Reading an antibody interface with the ribonuclease P protein

The starting design is an antibody Fv that sits across a lysine-rich helix and the neighbouring strands of its target, the ribonuclease P protein component from Clostridia. All structures and binding effects described here come from computation, not experiment.

Target sequence: MVMKKTKMLKKNYEFKKVLTKGKCFSGKYIMAFIQKNNSKRLNFLGLAISTKVCKAVGRNRLKRLIRESYLLEESKIPEGYSIVFLWNKREKPENAYFKNIYDDVKKIFSKAELYSEKG

Starting design: VH: QVQLVQSGAEVKKPGSSVKVSCKASGGTSDLYFYHWVRQAPGQGLEYLGYIFMIIDLINYNEKFKGRVTITADKSTSTAYMELSSLRSEDTAVYYCARLENTSSDEDPDYWGQGTMVTVSS VL: DVVMTQSPLSLPVTLGQPASISCRSSQSDTSPFPPDGLYWFQQRPGQSPRRLIYKISNRDSGVPDRFSGSGSGTDFTLKISRVEAEDVGVYYCMQDFQEPDTFGQGTKLEIK

Residues are numbered sequentially along each chain, and antibody residues are marked VH or VL. CDR-H2 lays hydrophobic side chains against target Leu19, Phe33 and Leu86. Along the helix, VL Asp101, Asp29 and Asp96 form salt bridges with target Lys16, Lys17 and Lys21, respectively.

What does VH Leu57→Arg do, given that the leucine rests against target Asn12 and Lys16? The mutation is predicted to be harmful. Arginine hydrogen-bonds to Asn12 but loses the contact with Lys16, perhaps because a positive side chain is a poor neighbour for lysine.

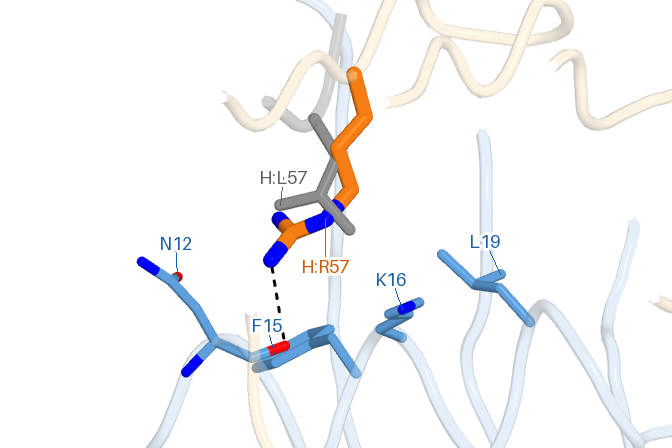
VH Leu57→Arg, with the old side chain in gray, the new one in orange, and target Asn12, Phe15, Lys16 and Leu19 in blue. In every panel, a dashed line is a polar contact in that particular model; the description keeps to bonds found in a majority of the models.

VH Phe33 lies against target Lys16, Leu19 and Thr20, so how does the larger ring of VH Phe33→Trp fare? The predicted effect is negative. Tryptophan touches the same residues, so the contacts do not explain the loss, though its bulk may fit the helix less comfortably.

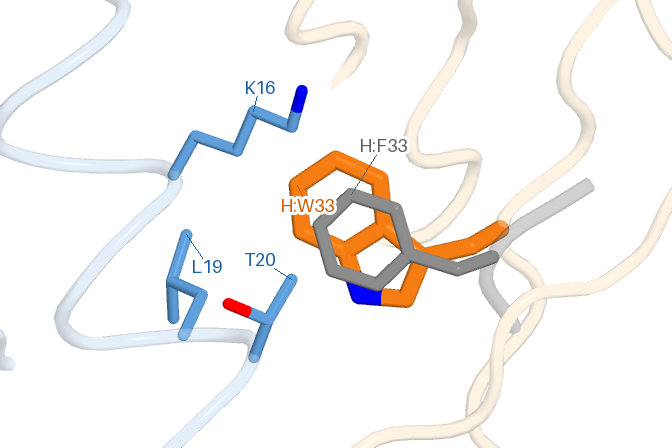
VH Phe33→Trp beside target Lys16, Leu19 and Thr20.

What happens with VL Ser31→Asn/Asp96→Tyr, where the serine hydrogen-bonds to target Lys17 and the aspartate pairs with target Lys21? This pair is predicted to be very harmful relative to the start. The antibody can no longer be placed reliably on the target. Losing the salt bridge is a plausible cause, but either mutation could be responsible.

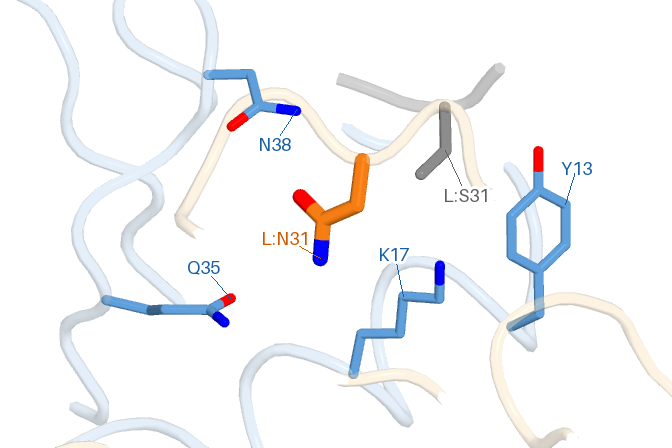
VL Ser31→Asn, laid onto the earlier design's pose, near target Tyr13, Lys17, Gln35 and Asn38.

How does VH Phe33→Tyr/VL Pro32→Ser compare with the start? The phenylalanine sits on the target helix, while the proline touches target Phe44 and shares a backbone hydrogen bond with target Asn38. The predicted effect is strongly negative, and the pose is too uncertain to read. As with tryptophan, the helix may resist an enlarged ring, although loosening the VL loop could also contribute.

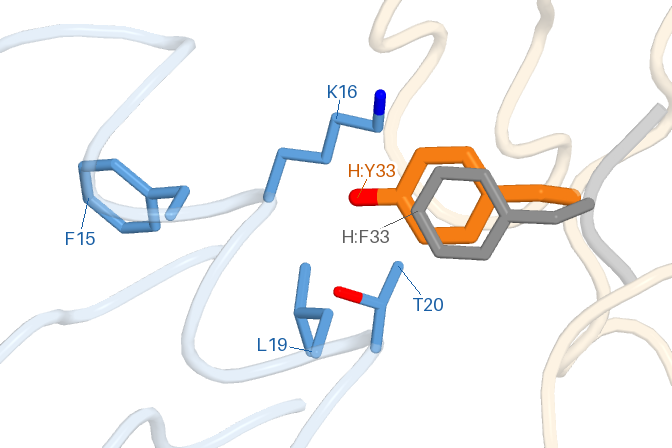
VH Phe33→Tyr with target Phe15, Lys16, Leu19 and Thr20.

VH Ile54 touches target Leu86, so what follows from VH Ile54→Tyr? The mutation is predicted to be very helpful, and this becomes the best design so far. Tyrosine keeps the Leu86 contact, lies against target Lys89 and hydrogen-bonds to the backbone of target Trp87 and Lys89, while its own backbone also bonds to Lys89. Elsewhere, VH Asp30 gains a salt bridge to Lys89, and the VH Ile58 backbone bonds to target Asn12. The likely advantage is a longer side chain that covers a hydrophobic patch and reaches polar backbone atoms beyond it.

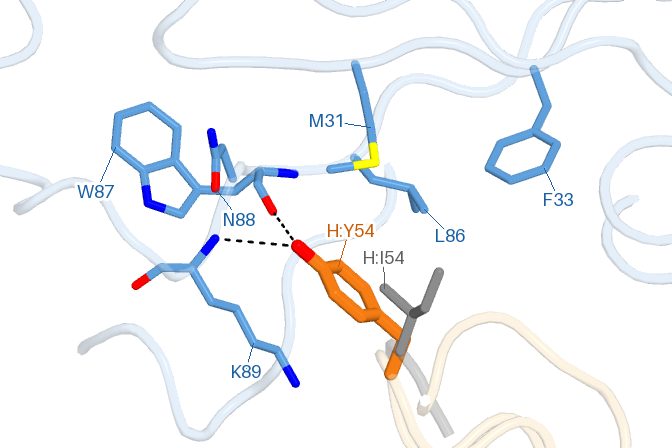
VH Ile54→Tyr among target Met31, Phe33, Leu86, Trp87, Asn88 and Lys89.

With VH Tyr54 carried forward, what does VH Asn101→Phe do where the asparagine only grazes target Leu19, Thr20 and Lys21? It is predicted to be harmless but brings no gain, and is not kept. The ring settles against target Leu19, Thr20 and Phe33, so added contact alone need not improve a design.

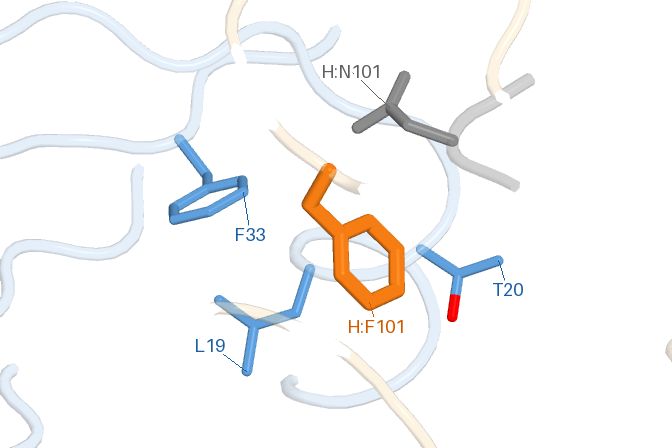
VH Asn101→Phe near target Leu19, Thr20 and Phe33, with the old binder laid onto the new pose.

What about VH Ser103→Trp, at a serine that now just brushes target Gly22 and Lys23? The predicted effect is neutral, and the serine stays. Tryptophan leans on Lys23, but one exposed, flexible lysine probably offers little surface for burying a large ring.

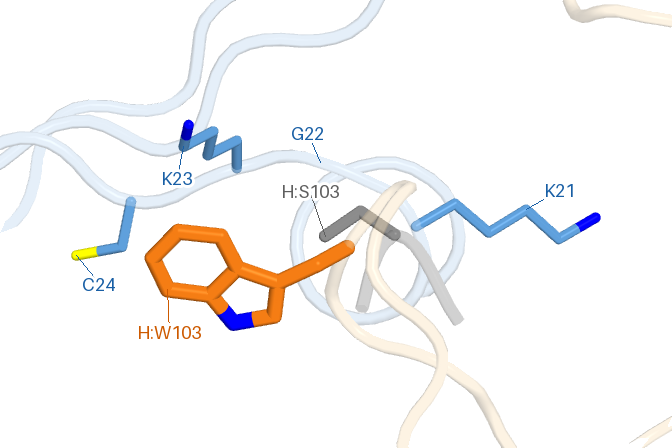
VH Ser103→Trp alongside target Lys21, Gly22, Lys23 and Cys24.

How does VH Tyr54→Val/Leu57→Thr fare? In the best design so far, the tyrosine engages target Leu86, Trp87 and Lys89, and the leucine touches target Asn12 and Phe15. Together the mutations are predicted to be very harmful, and no dependable pose emerges. Valine cannot make tyrosine's side-chain hydrogen bonds, and threonine offers less hydrophobic surface than leucine, so both may contribute.

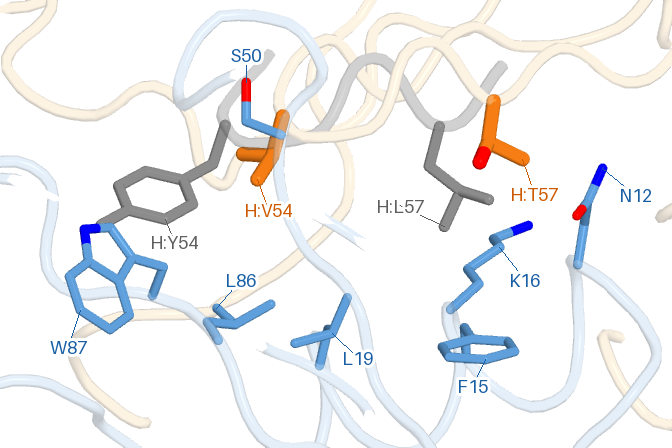
VH Tyr54→Val/Leu57→Thr with target residues including Asn12, Phe15, Leu86 and Trp87.

What if that tyrosine changes along with the proline beside target Asn38 and Phe44, in VH Tyr54→Arg/VL Pro32→Glu? The pair is predicted to be harmless, with no advantage that would carry it forward. Arginine still bonds to the target Trp87 backbone and lies against target Lys89, despite their like charges. Glutamate preserves the proline's contacts. This suggests that reach and hydrogen bonding matter more at VH position 54 than the ring itself.

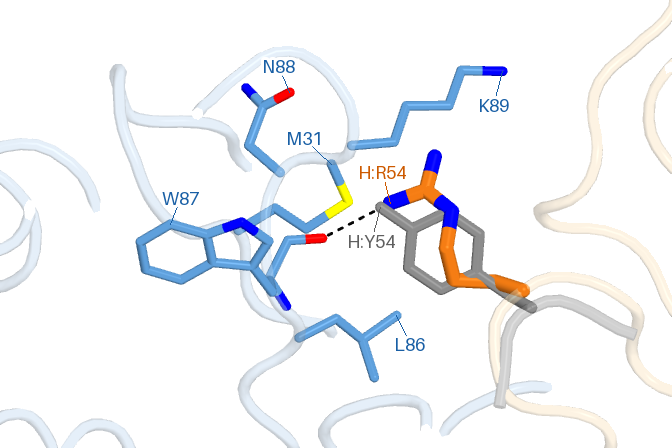
VH Tyr54→Arg near target Met31, Leu86, Trp87, Asn88 and Lys89.

VH Asp30 pairs with target Lys89, and VH Asn101 skims target Leu19, Thr20 and Lys21, so what comes of VH Asp30→Glu/Asn101→Glu? Essentially no change is predicted, and neither mutation is kept. VH Glu30 retains its salt bridge and VH Glu101 adds one to Lys21, while the VH Ile58 bond to target Asn12 disappears. The cost of stripping water from the charges may offset the new pairing.

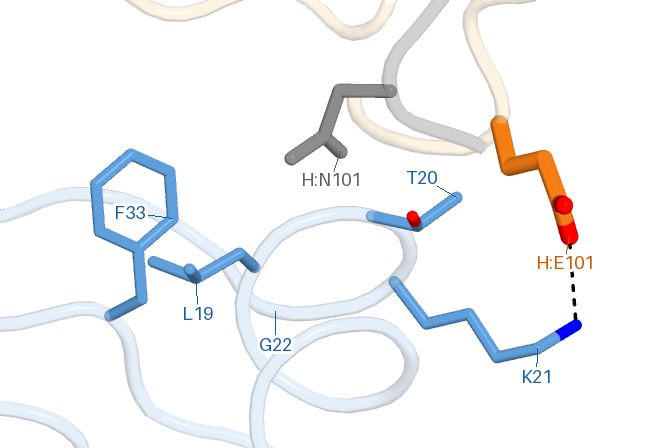
VH Asn101→Glu with target Leu19, Thr20, Lys21, Gly22 and Phe33.

Does VL Pro35→Gln alter anything, at a proline in faint contact with target Asn38? The predicted effect is neutral, so the proline remains. Glutamine is just as loosely engaged, which probably explains the result, even though VL Phe33 picks up a contact with target Leu9.

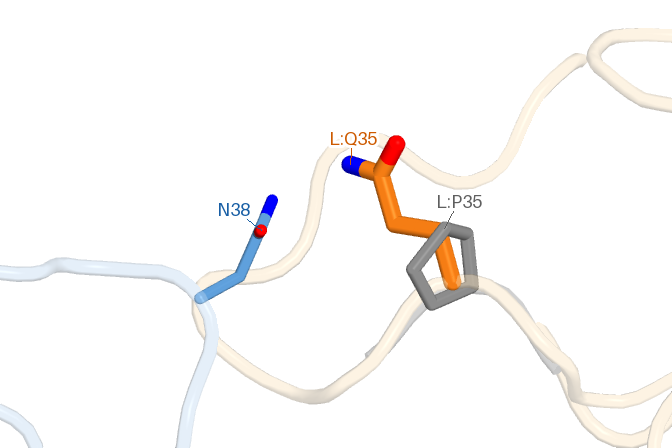
VL Pro35→Gln beside target Asn38.

What does VH Asn101→Leu/Asp107→His do, when the asparagine hardly reaches target Leu19, Thr20 and Lys21 and the aspartate has no stable partner on the target? The predicted effect is positive, and both mutations join VH Tyr54 in the best design so far. Leucine meets target Leu19 and Phe33, while histidine rests on target Thr20 and bonds to the target Gly22 backbone. Among other shifts, VH Asp56 gains a bond to target Ser50 and VH Asp30 loses its salt bridge. Hydrophobic cover and a new polar anchor may both help. Neither is tested alone, and phenylalanine at VH position 101 reaches the same patch without benefit.

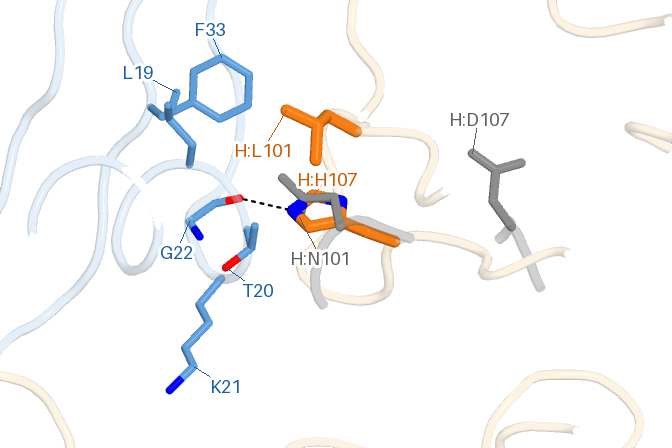
VH Asn101→Leu/Asp107→His near target Leu19, Thr20, Gly22 and Phe33, with the old binder laid onto the new pose.

VL Pro34 now lies against target Gln35 and Asn37, so how does VL Pro34→Ser fare? It is predicted to be helpful and is carried forward. Serine touches target Lys17, hydrogen-bonds to target Lys21 and Gln35, and bonds through its backbone to target Asn38. Its neighbour VL Phe33 trades target Val18 for Phe44 and gains a backbone bond to target Ser82. Serine supplies a hydroxyl and a backbone NH that proline lacks, which probably lets the loop settle into this polar site.

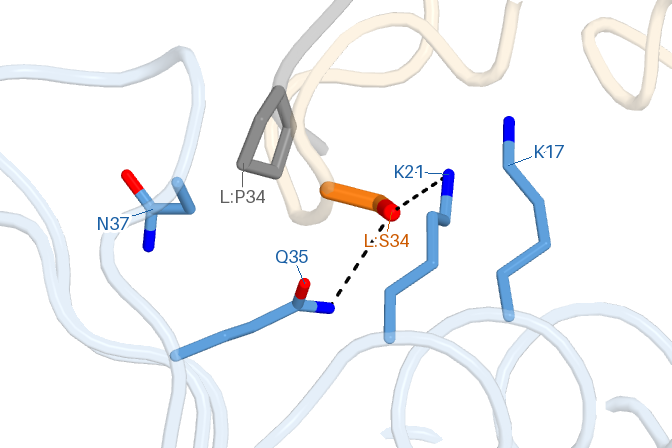
VL Pro34→Ser among target Lys17, Lys21, Gln35 and Asn37, with the old binder laid onto the new pose.

What results from VH Asp56→Ser/VL Ser31→Leu, where the aspartate engages target Ser50 and Lys52 and the serine bonds to target Lys17? Compared with the best design so far, the pair is predicted to be harmless, though it is not adopted. VH Ser56 makes no lasting contact, and VL Leu31 only grazes Lys17. New bonds from VL Ser34 to target Lys17 and Lys21 may compensate, or the lost interactions may be worth little.

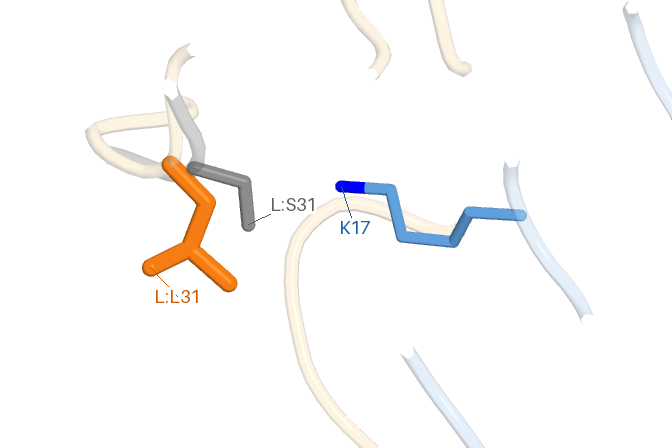
VL Ser31→Leu beside target Lys17.

How does VH Leu57→Met do, with the leucine resting on target Asn12 and Lys16? The predicted effect is neutral, and leucine is retained. Methionine touches both residues, consistent with a site that accepts an uncharged side chain of similar size.

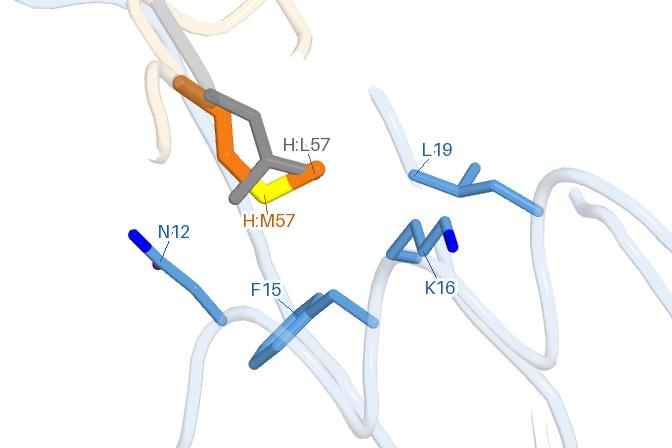
VH Leu57→Met with target Asn12, Phe15, Lys16 and Leu19.

The best design overall carries VH Ile54→Tyr/Asn101→Leu/Asp107→His and VL Pro34→Ser. It is predicted to be far better than the start, with a confidently modelled interface.

Final design: VH: QVQLVQSGAEVKKPGSSVKVSCKASGGTSDLYFYHWVRQAPGQGLEYLGYIFMYIDLINYNEKFKGRVTITADKSTSTAYMELSSLRSEDTAVYYCARLELTSSDEHPDYWGQGTMVTVSS VL: DVVMTQSPLSLPVTLGQPASISCRSSQSDTSPFSPDGLYWFQQRPGQSPRRLIYKISNRDSGVPDRFSGSGSGTDFTLKISRVEAEDVGVYYCMQDFQEPDTFGQGTKLEIK

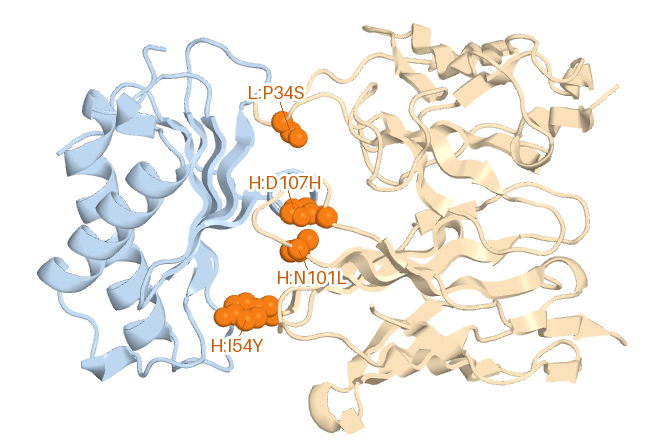
The whole final complex, with the target in pale blue, the binder in pale orange and the side chains that differ from the start as orange spheres.

What, then, does this target want from a binder? The predictions most clearly favor a long, hydrogen-bonding side chain at VH position 54 that reaches the backbone around target Trp87. Tyrosine does this, and arginine is tolerated in the one pairing tried. They also favor VH Leu101 together with VH His107, near the end of the target helix, and a small polar serine at VL position 34 among target Lys17, Lys21 and Gln35.

Along the helix, the predictions favor keeping phenylalanine at VH position 33 and leucine or methionine at VH position 57. The VL aspartates facing the target lysines persist in the best design, although none is tested alone. The changes to avoid are tryptophan at VH position 33, arginine at VH position 57, and the pairs VL Ser31→Asn/Asp96→Tyr, VH Phe33→Tyr/VL Pro32→Ser and VH Tyr54→Val/Leu57→Thr. Simply adding an aromatic ring or a salt bridge at the lightly engaged CDR-H3 positions brings no predicted gain.